Interviewer: What surface of the target does this binder cover?

Designer: A largely helical patch, with adjoining loops, on a putative ArsR-family transcriptional regulator from Rothia. The binder is an antibody Fv. Its light chain lies across a histidine-rich stretch, and its heavy chain meets a short loop and the start of the next helix. All the structures and binding changes here are computed, and none is measured.

Interviewer: The target sequence is: MENGSAHKDWEHEFGASVAIFSALAHPLRLAIAHHLVERPHSVSELHSCLGISQPLASHHLRILREAHVVEGSSRAGPPYTA

The starting design is: VH: EVKLHQSGAELVNPGASVKISCKAPGYTFGDYLTEWVKQRPGHGLEWIGEIDPDNGKTNYNEKFKDKATFTADTSSNTAYMQLSSLTSDDSAVYYCAKLAVPYWGQGTTVTVSS VL: DIELTQSPSSMYASLGERVTITCKASQDIYGVLNWFQQKPGKSPKTLIYHTFLLADGVPSRFSGSGSGQDYSLIISSLEFEDMGIYYCLQSRPGRKTFGGGTKLELK

This is the structural model for those sequences.
Amino acid sequence: MENGSAHKDWEHEFGASVAIFSALAHPLRLAIAHHLVERPHSVSELHSCLGISQPLASHHLRILREAHVVEGSSRAGPPYTA
Amino acid sequence: EVKLHQSGAELVNPGASVKISCKAPGYTFGDYLTEWVKQRPGHGLEWIGEIDPDNGKTNYNEKFKDKATFTADTSSNTAYMQLSSLTSDDSAVYYCAKLAVPYWGQGTTVTVSS
Amino acid sequence: DIELTQSPSSMYASLGERVTITCKASQDIYGVLNWFQQKPGKSPKTLIYHTFLLADGVPSRFSGSGSGQDYSLIISSLEFEDMGIYYCLQSRPGRKTFGGGTKLELK
């Protein structure tokens, strides 16, 4: 069997790290991640804390979730966590 | 340079109303809450409340709930605060801010005469 | 409501000194704390948001730290232009509140 699995694992982990850094390369997303390290928050709490509209907060949370920096969804479901 | 432009100083009689405007760049207006802040001479900063320009939702400090009314006009990228039933205690500098950007207005001085 | 107690209420410091201003909340604010500077006759200027994020154009000698109820603004080496009044603001969901302010004067 060719040793392609180890090579693919390295490329996958490198790509995942780039996605995380890209998702955190924004002041609002850094602030969101910081707050979620402290405790879980809903979108409705975060947009108020950040001083931004709820749609903008949802946008940034989606970017963080897609990069696997955070988990969760809305206040109606489980709060977001780091 | 000031990025939030507020309307000019007001000299008004007791019992009157004033409406303070706060014009923002279009790229920040709808995405950022507009905060309103009061500062009396010799006193610190007091948070009056905020408005989400995207949906018009407001959040008032209970102390100011019967004093201040916020509105927003997306077509002009301008937020407004109306102060009603003015008394000498309302004489202050009033600021608008978008804290997340961050931007502050230059302040609007309201003087309630005798 | 959440009360913020700033300490000290005023202070004198020399150029080049390290200055620490504290803000204590009456309950946990989980890092939703901003710092502002205000010079006489001017609008407030944001220095730090969300405990530690430096606002654009603010010199790197300013930093923030803290968690829970206890927060600090630090000026690593005081400059002449750093004189003024410093305020903290907590922004938990609900009513936002300012601290009472700290006046920083050059010795």
């Amino acid at each position: 069997m060719e040793n392609g699995s180890a090579h693919k694992d390295w490329e996958h982990e490198f790509g995942a790290s780039v996605a995380i850094f890209s998702a955190l390369a924004h002041p609002l997303r850094l602030a969101i991640a910081h707050h979620l390290v402290e405790r879980p928050h809903s979108v409705s709490e975060l947009h108020s804390c950040l001083g931004i509209s709820q749609p903008l907060a949802s946008h940034h949370l989606r970017i963080l979730r897609e990069a696997h920096v955070v988990e969760g969804s809305s206040r109606a479901g489980p709060p977001y966590t780091a | 340079e000031v990025k939030l432009h507020q309307s000019g100083a007001e000299l008004v009689n007791p019992g009157a109303s004033v409406k303070i405007s706060c014009k923002a760049p279009g790229y920040t207006f709808g995405d950022y809450l507009t905060e309103w802040v009061k500062q009396r001479p010799g006193h610190g900063l007091e948070w009056i409340g905020e408005i989400d320009p995207d949906n018009g939702k407001t959040n008032y400090n209970e102390k100011f709930k019967d004093k201040a009314t916020f509105t927003a006009d997306t077509s002009s990228n301008t937020a407004y605060m109306q102060l009603s039933s003015l008394t000498s205690d309302d004489s202050a500098v009033y600021y608008c801010a978008k804290l997340a950007v961050p931007y502050w207005g230059q302040g609007t001085t309201v003087t309630v005469s005798s | 409501d959440i009360e913020l107690t700033q300490s000290p209420s005023s202070m004198y410091a020399s150029l080049g000194e390290r200055v620490t201003i504290t803000c204590k909340a009456s309950q946990d604010i989980y890092g939703v704390l901003n710092w502002f500077q205000q010079k006489p006759g001017k609008s407030p200027k944001t220095l730090i948001y969300h405990t530690f994020l430096l606002a654009d154009g603010v010199p790197s000698r300013f930093s923030g730290s803290g968690s829970g109820q206890d927060y600090s603004l630090i000026i690593s080496s005081l400059e002449f232009e750093d004189m003024g009044i410093y305020y903290c603001l907590q922004s938990r969901p609900g009513r936002k509140t300012f601290g009472g302010g700290t006046k920083l004067e050059l010795k």

How do we refer to positions?

Designer: Numbering runs sequentially along each chain, with no antibody scheme. H: and L: mark the binder's heavy and light chains, and residues without a prefix are the target's. Each design is built on the best so far, the reference, and compared with it.

Interviewer: Take L:F52→Y with L:S91→L. True or false: compared with the reference, they change predicted binding very little.

Designer: False; predicted binding deteriorates, and neither is kept. In the reference, L:F52 in CDR-L2 rests against H34, and L:S91 in CDR-L3 grazes S48 and C49. The variant has no reliable pose, so its contacts are unknown. The added hydroxyl or the bulkier leucine might fit poorly, but we can't tell which.

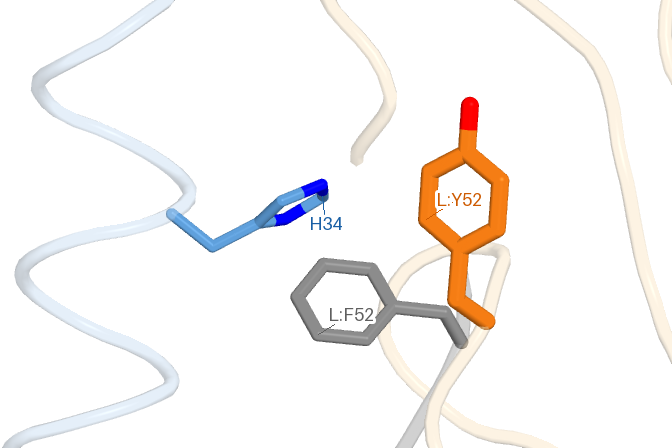
L:F52→Y beside H34, with the old side chain in gray, the new one in orange and the target's residues in blue. These views use one predicted model apiece and draw its polar contacts as dashes; the discussion ignores those that don't recur across predictions.

Interviewer: Does H:D31→Q make this a better binder in the predictions?

Designer: No, it's no different, so the aspartate stays. Both versions of this CDR-H1 residue touch L56 and form a backbone-to-backbone hydrogen bond with S53. That bond needs no particular side chain, which may be why losing the charge matters so little.

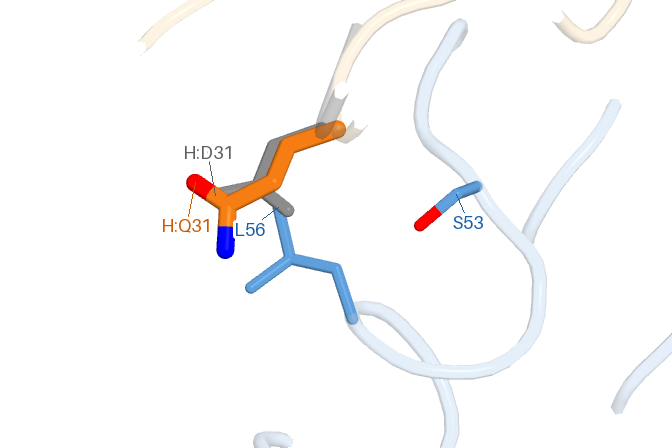
H:D31→Q with S53 and L56.

Interviewer: Is the H:Y32→P variant predicted to be the better binder?

Designer: No, predicted far worse, and it is dropped. The tyrosine lies against I52, whereas the proline design can't be placed with confidence. Proline removes the aromatic ring and constrains the backbone, plausibly disturbing the neighbours on either side, which hydrogen-bond to the target's main chain.

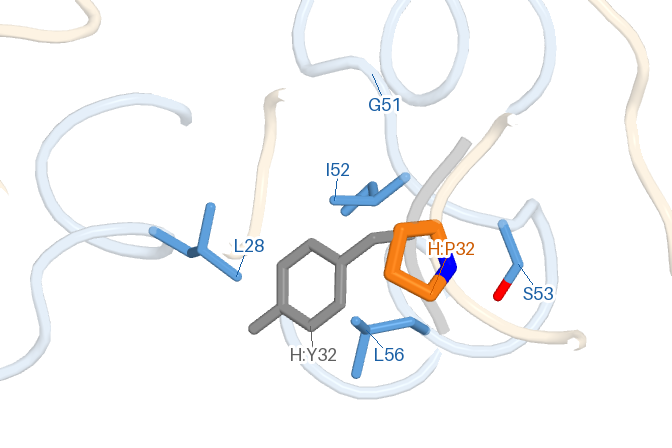
H:Y32→P with L28, G51, I52, S53 and L56.

Interviewer: True or false: L:G31→S with L:S91→T leaves predicted binding almost unchanged.

Designer: False; it improves greatly, and this becomes the reference. The glycine in CDR-L1 has no consistent contact, while L:S31 hydrogen-bonds to E38. L:T91 goes beyond the serine's glancing touch, sitting against C49 and bonding to its backbone. H:E50 also gains a hydrogen bond to S48, though L:V32 loses C49. Small hydroxyl side chains seem well suited to these polar partners, but this design can't divide the credit between them.

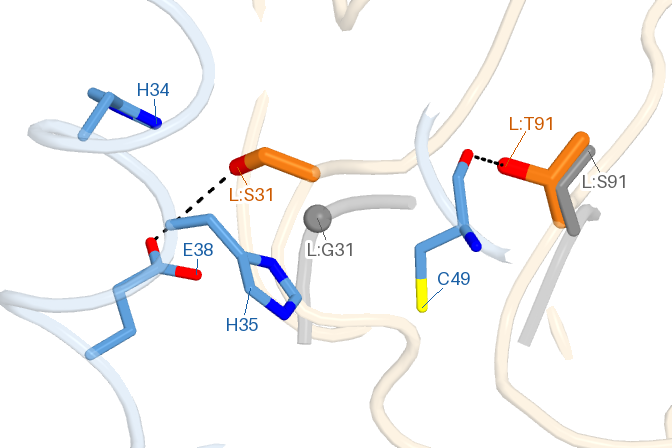
L:S91→T and L:G31→S with H34, H35, E38 and C49.

Interviewer: Does H:Y32→F give a better predicted binder?

Designer: No, a worse one, so tyrosine stays. In the current reference it touches both I52 and L56, and phenylalanine does the same. The missing hydroxyl seems to matter, but the contacts don't show why.

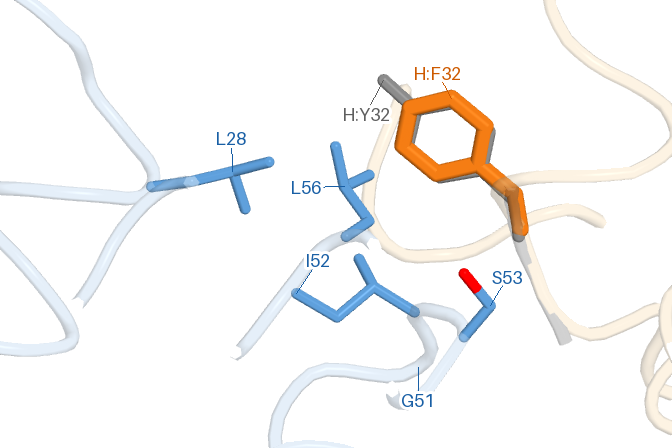
H:Y32→F with L28, G51, I52, S53 and L56.

Interviewer: And is H:Y32→L predicted to bind better?

Designer: No, predicted worse, and it is set aside. Leucine only brushes G51, I52 and S53, losing the tyrosine's close fit with I52 and L56. Taken with proline and phenylalanine, this suggests that hydrophobicity alone is not enough here and that both the ring and its hydroxyl count.

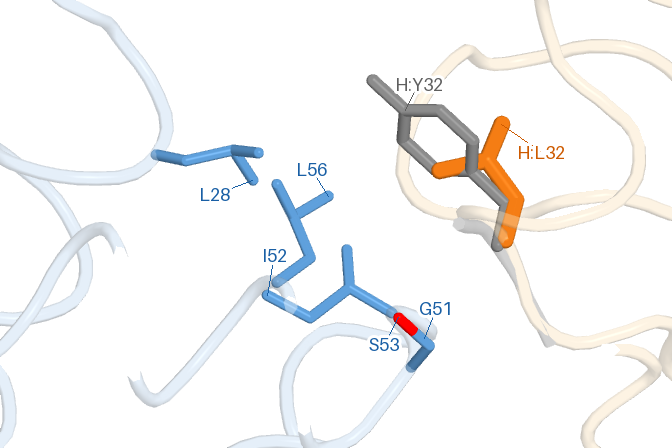
H:Y32→L with L28, G51, I52, S53 and L56.

Interviewer: True or false: L:Y30→W makes little difference to predicted binding.

Designer: False; it improves, and tryptophan joins the reference. Both residues make a backbone hydrogen bond to H35 and lie against R39. Tryptophan gives up the tyrosine's contact with E38 and its hydrogen bond to R39, but reaches H41, E45 and C49. Nearby, L:V32 regains C49, and L:H50 gains L50 and a hydrogen bond to H35. The bonds from H:E50 to S48 and L:H50 to A31 go, as does H:D54's contact with P55. The broader ring probably covers enough surface to outweigh those losses.

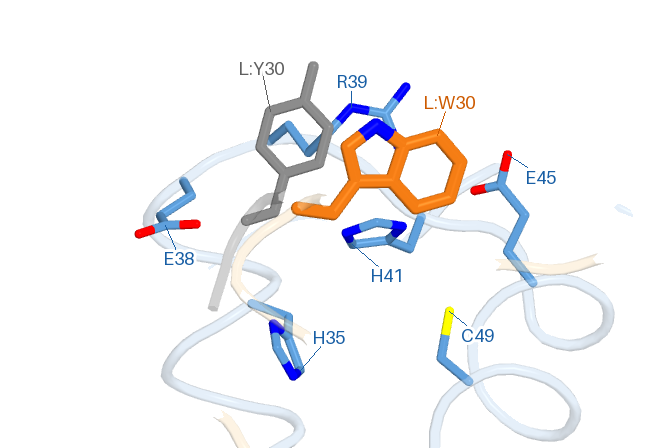
L:Y30→W with H35, E38, R39, H41, E45 and C49.

Interviewer: Is L:R92→G expected to make this a better binder?

Designer: No, a worse one, so arginine is retained. Either residue only skims C49, but next door L:P93 loses E45, S48 and C49. L:K96 picks up a hydrogen bond to S48, apparently too little to compensate. Glycine may loosen CDR-L3 so that the proline no longer sits on the helix.

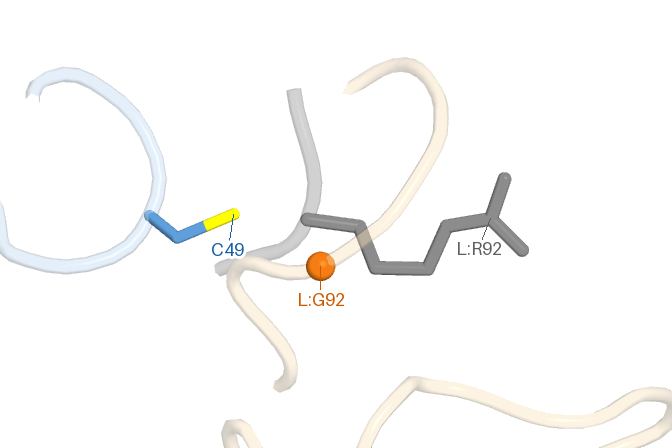
L:R92→G beside C49.

Interviewer: Is the variant with L:W30→K and L:V32→T predicted to be the better binder?

Designer: No, predicted worse, and both are discarded. Of the tryptophan's contacts, lysine keeps only R39, a like-charged partner. Threonine keeps the valine's contact with C49 but loses H35. L:H50 gains H34 and H:D54 regains P55, yet L:H50 leaves L50 and L:L53 leaves L30 and A31. Losing the broad ring is a plausible cause, though neither swap is seen alone.

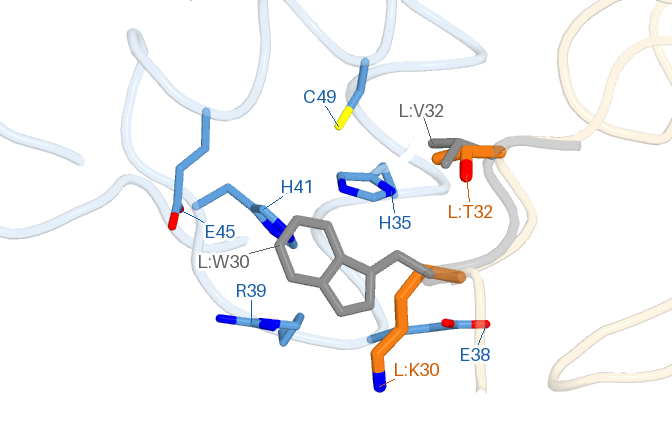
L:W30→K and L:V32→T with H35, E38, R39, H41, E45 and C49.

Interviewer: True or false: L:F52→G hardly alters predicted binding.

Designer: False; it deteriorates, so phenylalanine stays. Glycine has nothing to lay against H34 and makes no lasting contact. L:W30 also loses C49, while L:D28 gains a salt bridge with R39. The ring against the histidine appears to be worth more than that charge pair.

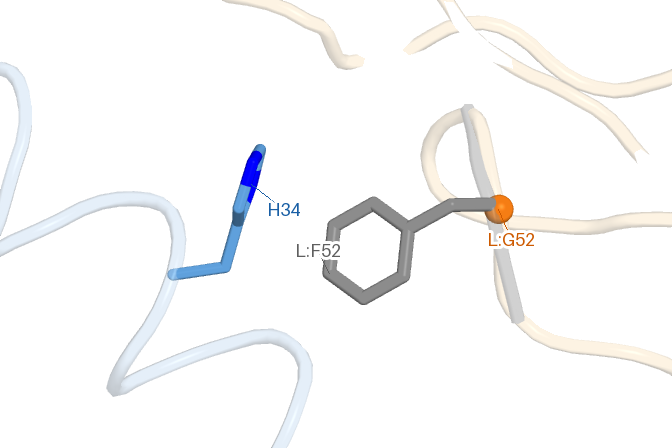
L:F52→G beside H34.

Interviewer: Do L:S31→D and L:F52→I make a better binder in the model?

Designer: No, a far worse one, and neither is kept. The reference has serine bonded to E38 and phenylalanine against H34, while the variant yields no trustworthy pose. Aspartate could repel E38, and branched isoleucine may be a poor substitute for a flat ring. Either or both could be responsible.

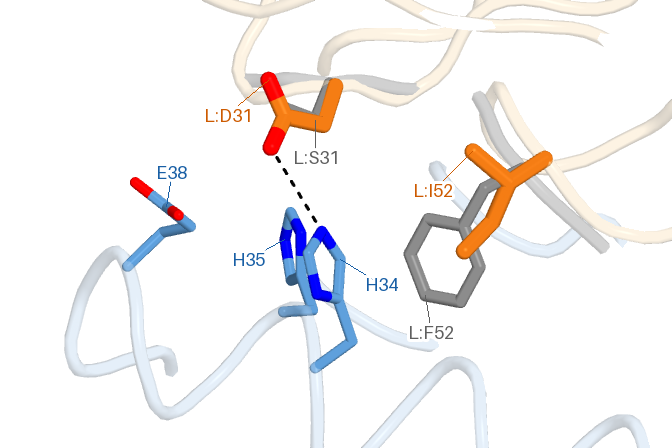
L:S31→D and L:F52→I with H34, H35 and E38.

Interviewer: Is the design with H:L33→V and L:V32→S predicted to bind better?

Designer: Yes, predicted better, and it becomes the reference. H:V33 keeps the leucine's backbone hydrogen bond with G51 and its contacts with G51 and I52. L:S32 keeps C49 but gives up H35. The gains lie elsewhere: H:D54 settles against S53 and P55, and L:D28 forms the salt bridge with R39, although L:H50 loses L50. Smaller side chains may let the surrounding loops seat better, but neither swap can be credited alone.

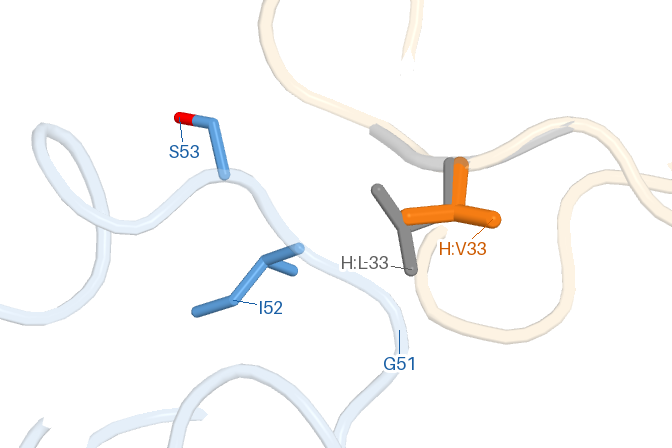
H:L33→V with G51, I52 and S53.

Interviewer: True or false: H:D31→I with L:S32→Y changes predicted binding very little.

Designer: False; it deteriorates, and the reference stands. Isoleucine preserves the backbone bond with S53 and the contact with L56. Tyrosine keeps C49 and adds H35 and a hydrogen bond to H41. However, L:W30 loses H41, H:V33 loses I52 and H:D54 loses P55. The tyrosine may gain its contacts by crowding the tryptophan, though the isoleucine could also contribute.

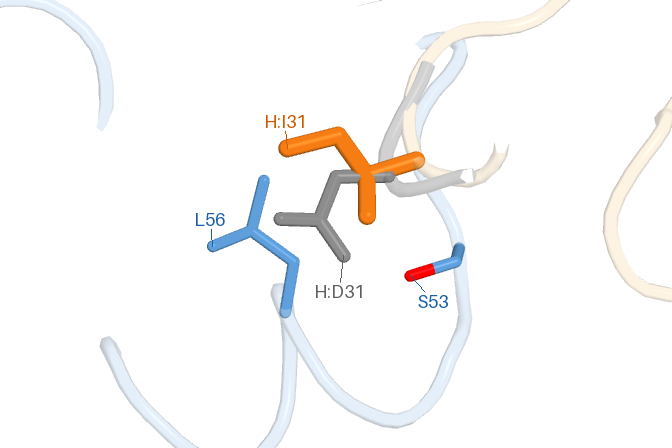
H:D31→I with S53 and L56.

Interviewer: Does L:L53→F improve the binder in the predictions?

Designer: No, it's no different, so leucine stays. Phenylalanine keeps L30 and A31 and adds H34, but L:H50 loses its contact and hydrogen bond with that same histidine. The framework residue L:Y49 trades P27 for L28 and L50, bonding to the latter's backbone. The gains and losses seem to cancel.

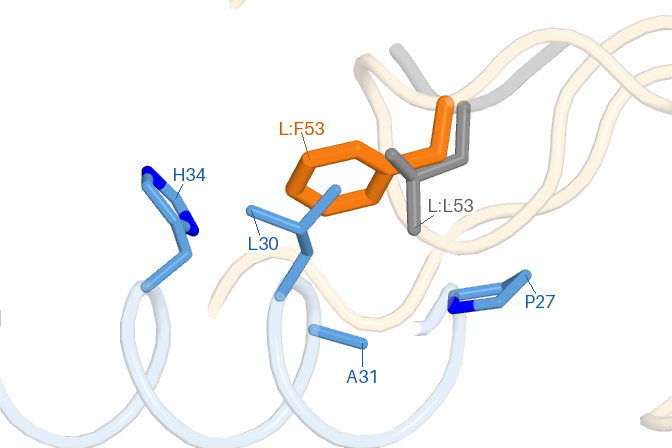
L:L53→F with P27, L30, A31 and H34.

Interviewer: Is the L:T91→S variant predicted to be the better binder?

Designer: No, predicted comparable, and threonine remains. Both residues hydrogen-bond to the backbone of C49. H:D31 gains a hydrogen bond to S53, while L:S32 loses C49. The methyl group appears dispensable here, which hints that L:G31→S supplies much of the earlier pair's gain, although the surroundings have since changed.

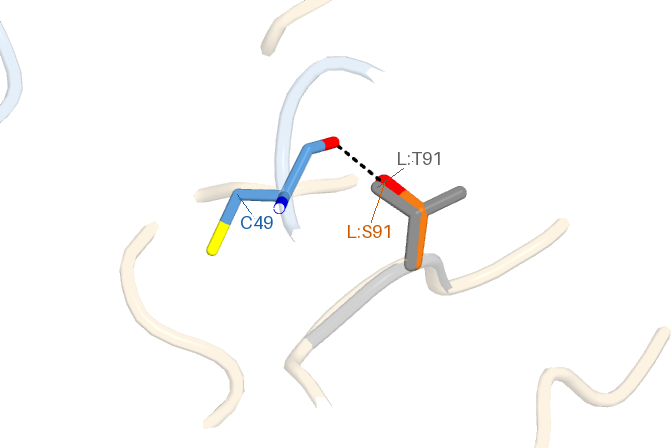
L:T91→S beside C49.

Interviewer: Which design is best overall?

Designer: The one carrying H:L33→V, L:Y30→W, L:G31→S, L:V32→S and L:S91→T. It is predicted to bind far better than the start, with a confidently modelled interface.

Its sequence is: VH: EVKLHQSGAELVNPGASVKISCKAPGYTFGDYVTEWVKQRPGHGLEWIGEIDPDNGKTNYNEKFKDKATFTADTSSNTAYMQLSSLTSDDSAVYYCAKLAVPYWGQGTTVTVSS VL: DIELTQSPSSMYASLGERVTITCKASQDIWSSLNWFQQKPGKSPKTLIYHTFLLADGVPSRFSGSGSGQDYSLIISSLEFEDMGIYYCLQTRPGRKTFGGGTKLELK

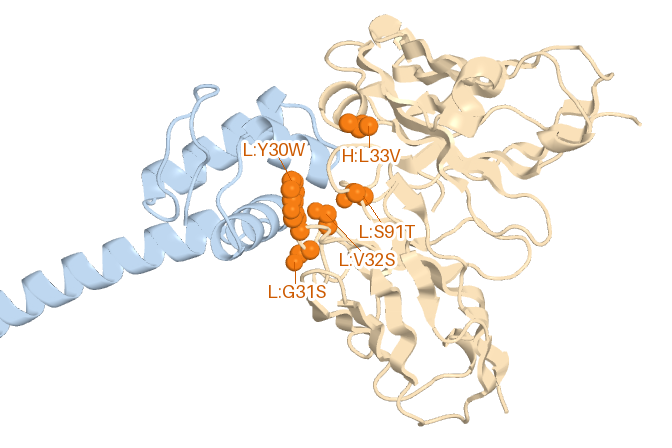
The whole final complex, with the target in pale blue, the binder in pale orange and the side chains that differ from the start as orange spheres.

Interviewer: So what does this target want from a binder?

Designer: On the light chain, the predictions favor a broad aromatic at L:30, spanning R39, H41, E45 and C49, and serine at L:31 to bond with E38. They favor phenylalanine at L:52 against H34, and either serine or threonine at L:91 for the backbone of C49. L:53 accepts leucine or phenylalanine over L30 and A31.

On the heavy chain, they favor tyrosine at H:32 against I52 and L56, flanked by backbone hydrogen bonds from H:31 to S53 and H:33 to G51. Smaller residues at H:33 and L:32 do well together.

They disfavor proline, leucine or even phenylalanine at H:32, and glycine at L:52 or at L:92, where it seems to unseat L:P93. On the weaker evidence of paired swaps, they also argue against an acid facing E38, lysine at L:30 and a bulky residue at L:32 beside the tryptophan.